Side-chain substitutions in a minibinder directed at a DUF4325 protein

The starting design is a helical minibinder of 72 residues, modelled against a DUF4325 domain-containing protein from Bacteroidota. It lays its second helix across helices and loops of the target, with further contacts from its fourth helix and the loop before it. All structures, and the direction of every change in binding, come from computation and have not been checked by experiment.

Target sequence: MDKIIVKVKDFTEYPDARYIEHDSSSGEEFYYNYVKPNFERAINENKQLVVDLDDTAGYASSFLDEAFGNLVYDFSFDIIKLRLQIISNQEPDWIKLILDDIIYIWKEKKEKGLPRKEI

Starting binder sequence: MSEEYRRVEENIERDLKRRGLGRYVHMVKNDFKRFVRLLEKAGIKLSGEEVLEKFFEYLKKVNPQLYREVMR

The predicted pose of the binder on its target:
Amino acid sequence: MDKIIVKVKDFTEYPDARYIEHDSSSGEEFYYNYVKPNFERAINENKQLVVDLDDTAGYASSFLDEAFGNLVYDFSFDIIKLRLQIISNQEPDWIKLILDDIIYIWKEKKEKGLPRKEI
Amino acid sequence: MSEEYRRVEENIERDLKRRGLGRYVHMVKNDFKRFVRLLEKAGIKLSGEEVLEKFFEYLKKVNPQLYREVMR
């Protein structure tokens, strides 16, 4: 049960923005620079990616949506369910928000043939 | 959070579920709690009707994608 651990607090204490153009400490930047490459590594090394949400000032839903929903466009849904783990001891509701809501909303969007980013 | 604001949150949740938008409940409740914290830090007190109205104005600004989904 080997794990790659990424902590959001090491990226930003204030995870509030969705897109890079709004703030460099955005969900978009966190996805492309932290979540995606470490998830690829986890797959290649037969590990789990653990993203630890604790010890920030709290999360905007737009940050979490962009940071994790993008996985659905880059990886199979079954692999995401198998290899993604979320730690959120201070607010367990963020685990449910990511794993029960966000990735399913993006799954439906992808199934409708919609682009991942609104233009 | 006050009992009045908690009732507003519950009413938002009930309305979303009734409209088939239950998958957005956790995001909306998260953003509602964040909005309430901002009011409390600023020392602003609103009635339940005022907080509901101002919350959706806030949501439109900070998460326009979610706003569009829940207001359609």

Along the binder's second helix, R23 and Y24 rest against target I105, and R23 forms a salt bridge with E108. Binder H26 hydrogen-bonds to target D101, while M27 lies against S61, L97 and I102. Further along, binder N30 hydrogen-bonds to target W94 and the Y59 backbone, D31 to S61, and R34 pairs with target D16. Binder N63, Q65 and R68 meet a patch that includes target R18, Y19 and E118. Each variant is compared with the template, the best design up to that point.

The first variant changes N to R at position 30, R to V at position 34 and N to T at position 63, and is computed to be strongly unfavorable. In the template, N30 and R34 both hydrogen-bond to the backbone of target Y59, and N63 to target R18 and S61. The variant cannot be placed reliably on the target, so its contacts are unknown, and the loss cannot be assigned to any one substitution.

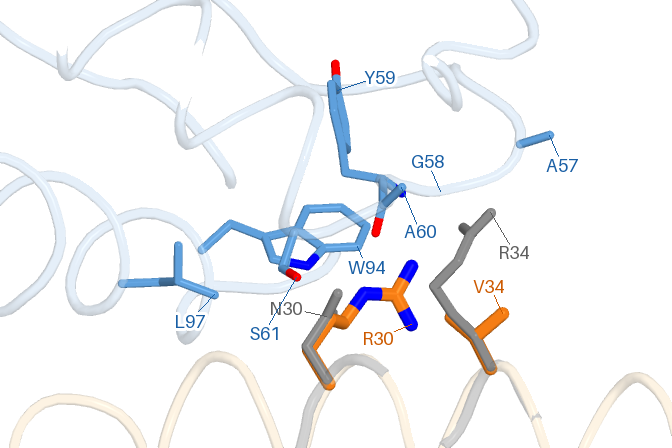
N to R at position 30 and R to V at position 34, laid onto the template's pose near target Y59 and W94, with old side chains gray, new ones orange and target residues blue. Only one of the repeated predictions is pictured each time, with dashes for its possible hydrogen bonds; only those that persist from model to model count as bonds in the text.

Changing Y to V at position 24 is expected to hurt a great deal. The tyrosine leans on target I105, whereas valine keeps no lasting contact, and a new backbone hydrogen bond between binder V62 and target S62 does not compensate. A short, branched side chain probably cannot reach the nonpolar surface that the ring covers.

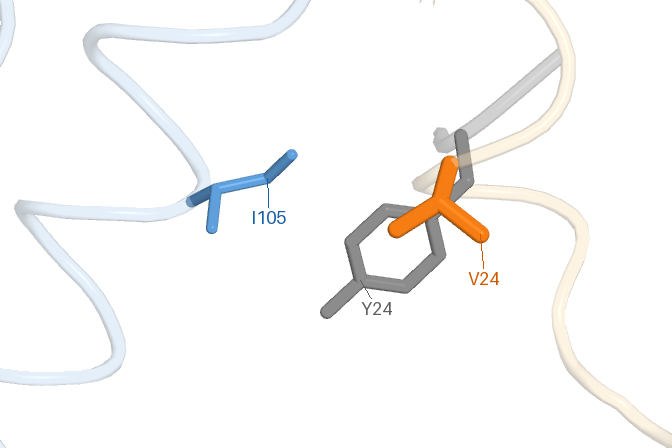
Y to V at position 24, beside target I105.

With D to M at position 31, the binder is much less likely to bind, by the model. The aspartate hydrogen-bonds to target S61, including its backbone, as suits a compact carboxylate. Methionine is longer and a poor hydrogen-bond partner, and it may crowd the site, although the model gives no dependable arrangement in which to check this.

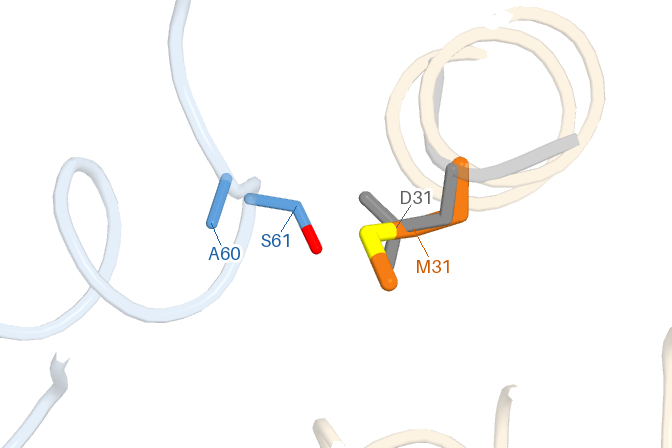
D to M at position 31, laid onto the template's pose beside target A60 and S61.

For R to N at position 68, the predicted effect is negative. The arginine extends from the fourth helix to form a salt bridge with target E118, while the shorter, neutral asparagine finds no stable partner. This suggests that the charge pair contributes to the interface.

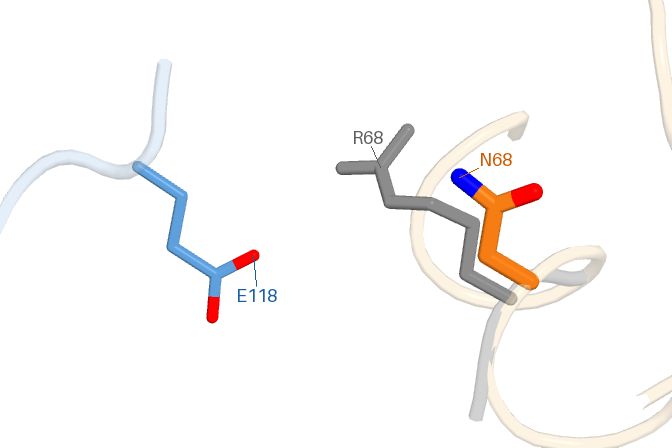
R to N at position 68, with target E118.

The combination of R to E at position 23 and R to L at position 34 is expected to hurt. Glutamate still lies against target I105, but puts a negative charge near E108 where there had been a salt bridge. Leucine keeps contact with target A60 while giving up D16 and Y59. Each substitution takes a positive partner away from an acidic residue, and either could account for the result.

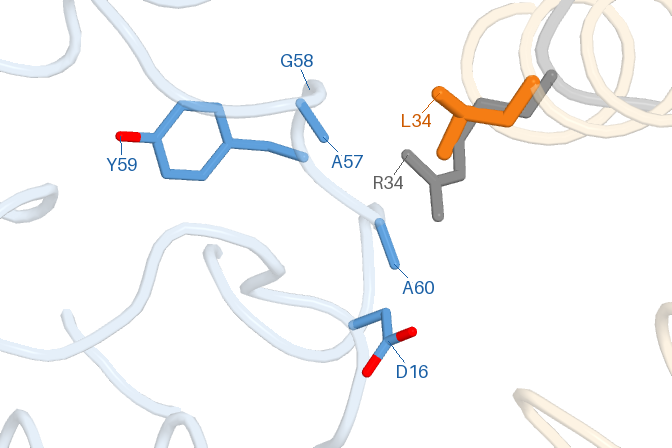
R to L at position 34, with target D16, Y59 and A60.

A variant carrying R to H at position 23 and Y to H at position 24 is computed to be highly unfavorable. The original residues both cover target I105, and the arginine also pairs with E108. No trustworthy complex emerges, but histidine, shorter than either and mostly uncharged, plausibly serves these roles poorly.

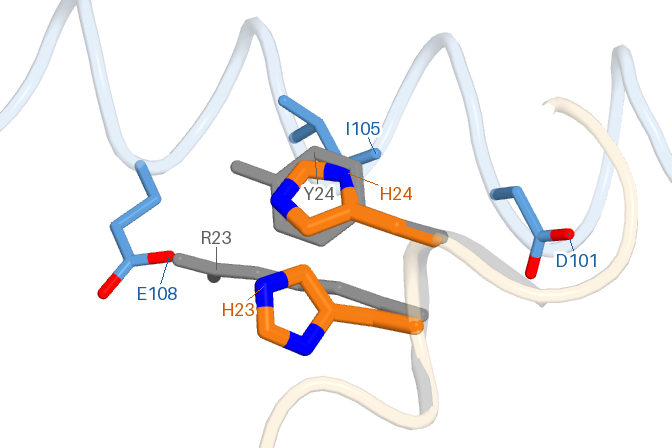
R to H at position 23 and Y to H at position 24, near target D101, I105 and E108.

When N to F at position 30 accompanies R to F at position 34, the predicted effect is sharply negative. Phenylalanine side chains can supply neither the template's hydrogen bonds to target Y59 and W94 nor its salt bridge with D16. The binder's placement becomes uncertain, so lost polar bonding and added bulk both remain possible causes.

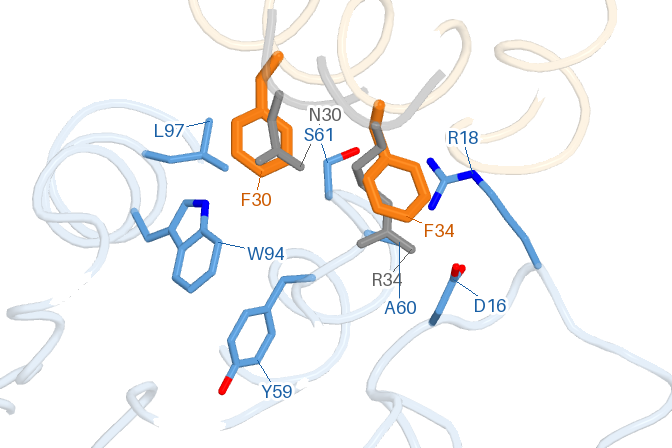
N to F at position 30 and R to F at position 34, near target D16, Y59 and W94.

Substituting R to K at position 23 is expected to help. Lysine lies against target I105 and forms a salt bridge with E108, just as arginine does, so the contacts do not explain the gain. Both residues offer a hydrocarbon stem with a positive tip, a natural match for a nonpolar residue beside an acid. This variant becomes the template.

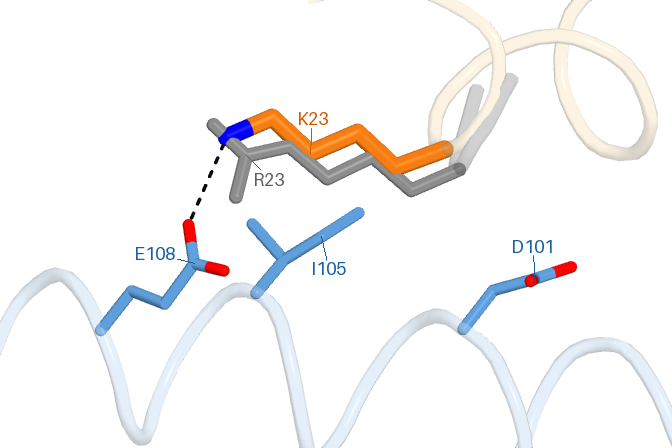
R to K at position 23, with target D101, I105 and E108.

The next variant combines E to L at position 9, V to K at position 62 and Q to W at position 65, and is less likely to bind, by the model. Position 9, in the first helix, has no persistent target contact in either form. At position 62, a glancing contact with target S62 gives way to a salt bridge with D16. Tryptophan rests on target I105, leaving behind the glutamine's packing against R18 and hydrogen bond to Y19, and binder M27 gains contact with I102. The losses may outweigh the gains, but the individual effects cannot be separated.

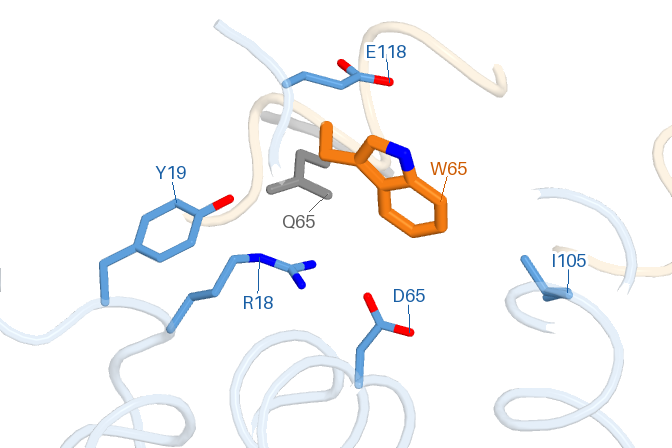
Q to W at position 65, with target R18, Y19 and I105.

Pairing N to D at position 63 with Q to W at position 65 is computed to be favorable. In the binder's loop, aspartate trades the asparagine's hydrogen bonds to target R18 and S61 for a salt bridge with R18, and stays against S62. Here the tryptophan only grazes target R18, D65 and E118. Elsewhere, binder H26 gains a hydrogen bond to target D93, and K23 comes near the like charge of target K112. The new salt bridge is a plausible source of the gain, though it is not tested alone. Both substitutions pass into the template.

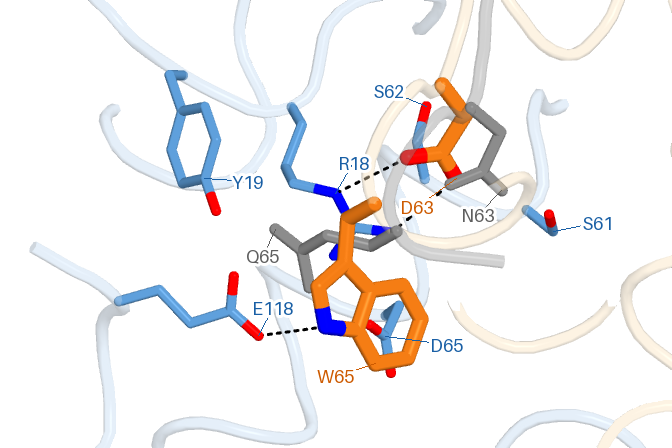
N to D at position 63 and Q to W at position 65, near target R18, S62 and E118.

Together, K to T at position 23 and H to Y at position 26 have a negative predicted effect. Threonine loses the lysine's contacts with target I105 and E108. Tyrosine stays against target D101 but leaves D93, K96 and L97 for D65, I102 and I105. The whole binder shifts: its R34 now pairs with target E91, its Y24 leaves I105, and its N30 loses the hydrogen bonds to Y59 and W94. The new contacts apparently do not repay those given up.

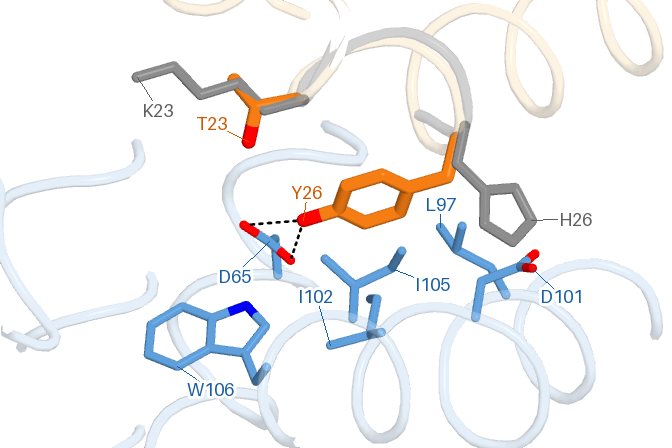
H to Y at position 26 and K to T at position 23, with the old binder laid onto the new pose near target D65, D101 and I105.

On its own, N to Y at position 30 is expected to hurt severely. The asparagine sits against target L97 while hydrogen-bonding to W94 and the Y59 backbone. With tyrosine, the model settles on no convincing complex. Since nothing else is substituted, the loss traces to this position, probably because a large ring cannot fit where the small amide bonds.

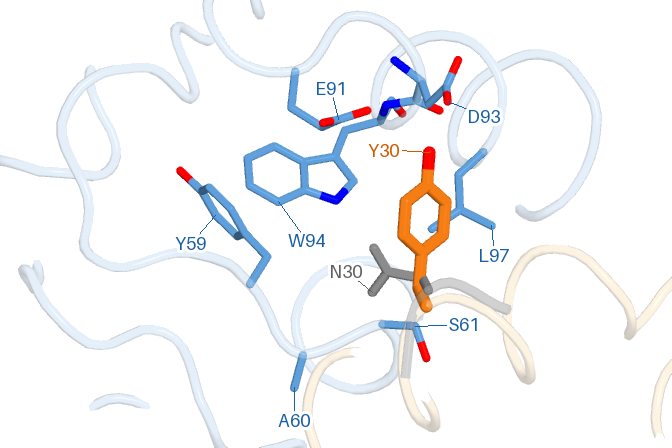
N to Y at position 30, among target Y59, W94 and L97.

The set of H to R at position 26, D to G at position 31 and W to D at position 65 is computed to be unfavorable. Arginine forms a salt bridge with target D101 but loses D93, and the new aspartate pairs with target R18 and hydrogen-bonds to Y19. Glycine gives up the hydrogen bonds from position 31 to target S61, although binder M27 and N30 now bond to that serine. Glycine may also loosen the second helix, but its share of the result is unknown.

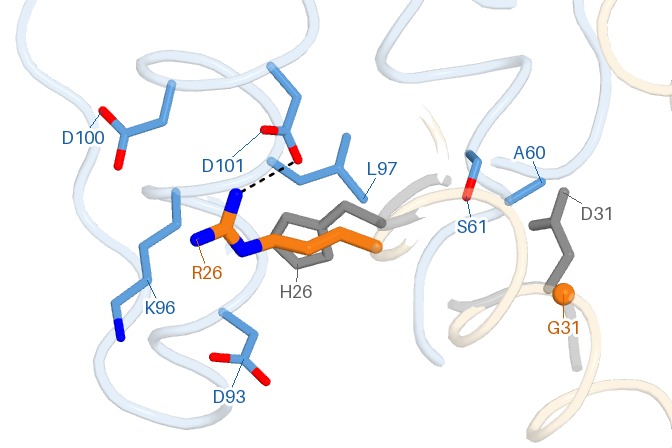
H to R at position 26 and D to G at position 31, with target S61, D93 and D101.

With K to R at position 23 and N to I at position 30, the design is far less likely to bind, by the model, and its position on the target is unresolved. Arginine is already seen to make the lysine's contacts with target I105 and E108 in the starting design. Suspicion therefore falls mainly on isoleucine, whose branched, nonpolar side chain cannot hydrogen-bond to target Y59 or W94.

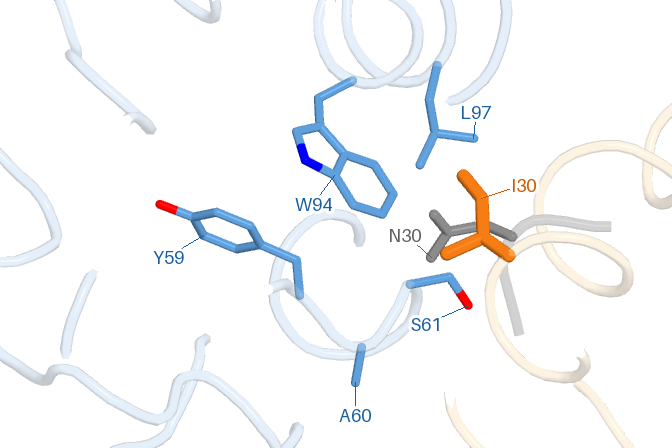
N to I at position 30, near target Y59, W94 and L97.

The predicted effect of N to W at position 30 with W to R at position 65 is strongly negative. No reliable contacts can be read from this variant. The outgoing tryptophan only brushes the target, whereas the asparagine bonds to Y59 and W94, so the bulky ring at position 30 is the likelier cause, in line with the tyrosine result.

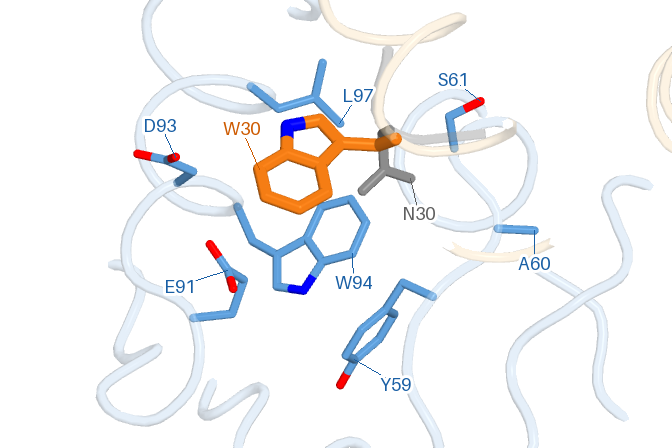
N to W at position 30, beside target Y59, W94 and L97.

Combining H to R at position 26, K to R at position 33 and W to R at position 65 is expected to help. Binder R26 gives up target D93 but lies along K96 and L97 and forms a salt bridge with D101. R33 just reaches target D93, where the lysine had no regular contact. Binder R65 replaces the tryptophan's light touch with packing against target R18, a hydrogen bond to Y19 and salt bridges with D65 and E66, despite the nearby positive charges of R18 and K109. Better pairing with the target's acids may explain the gain, though no substitution is isolated. All three enter the template.

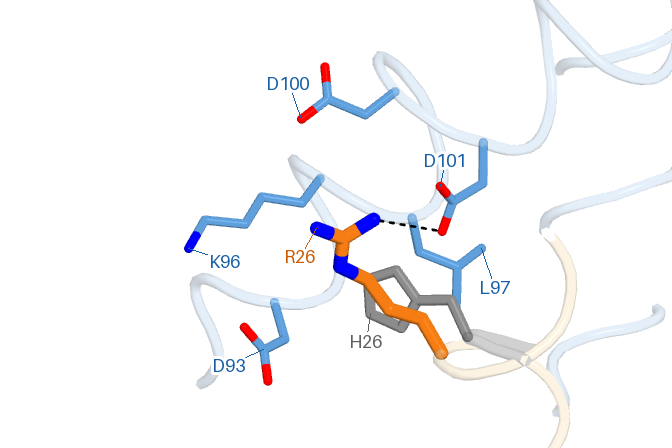
H to R at position 26, with target K96, L97 and D101.

Introducing D to T at position 31 and R to L at position 65 leaves predicted binding essentially unchanged. Threonine only skims target S61, without the aspartate's hydrogen bonds, and leucine retains just the packing against target R18. The contacts do not explain why these losses cost so little. Removing the like-charge repulsion at position 65 may offset them, and compact size may matter at position 31. The template is retained.

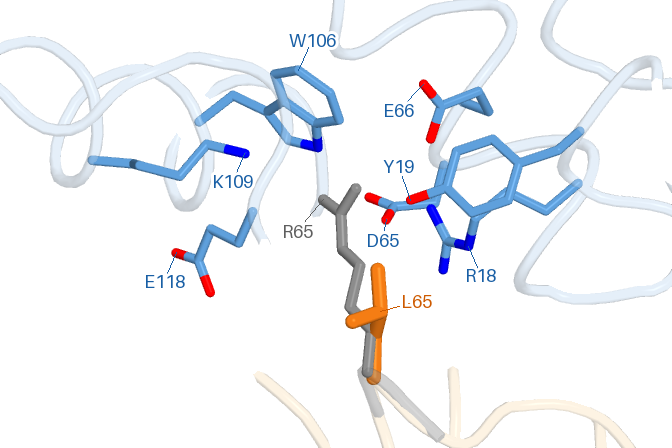
R to L at position 65, with target R18, Y19, D65 and E66.

The best design overall thus carries R to K at position 23, H to R at position 26, K to R at position 33, N to D at position 63 and Q to R at position 65. By the model, it is much more likely to bind than the starting design, and its interface is predicted with confidence.

Final binder sequence: MSEEYRRVEENIERDLKRRGLGKYVRMVKNDFRRFVRLLEKAGIKLSGEEVLEKFFEYLKKVDPRLYREVMR

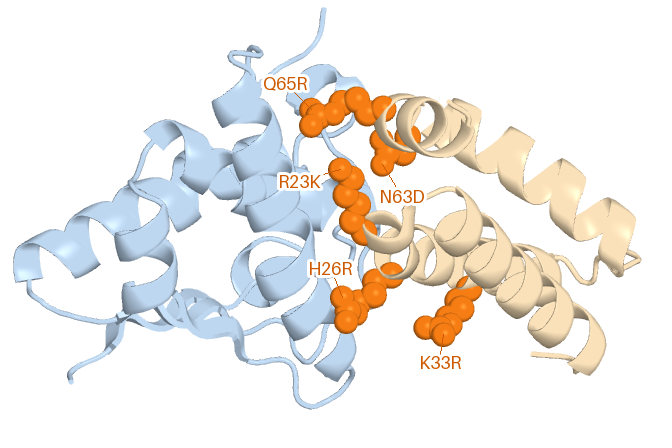
The whole final complex, with the target pale blue, the binder pale orange and the side chains that differ from the start as orange spheres.

Against this target, the predictions favor a second helix with small polar residues at the middle of its contact face. Binder N30, bonded to target Y59 and W94, appears especially sensitive, since every variant replacing it is strongly disfavored. Position 31 suits aspartate, with threonine tolerated in one combination. Nonpolar contact comes from binder Y24 against target I105 and from M27, never varied, against L97 and I102.

Around these, the predictions favor complementary charges: lysine at position 23 for target E108, arginines at positions 26, 34 and 68 for D101, D16 and E118, and aspartate at position 63 for R18. Of these, only positions 23 and 68 are tested singly. Position 65 carries arginine but seems more permissive. The changes to avoid, as modelled, are bulky or nonpolar residues at position 30, methionine and possibly glycine at position 31, a small residue at position 24, and substitutions that leave target E108, D16 or E118 without a positive partner.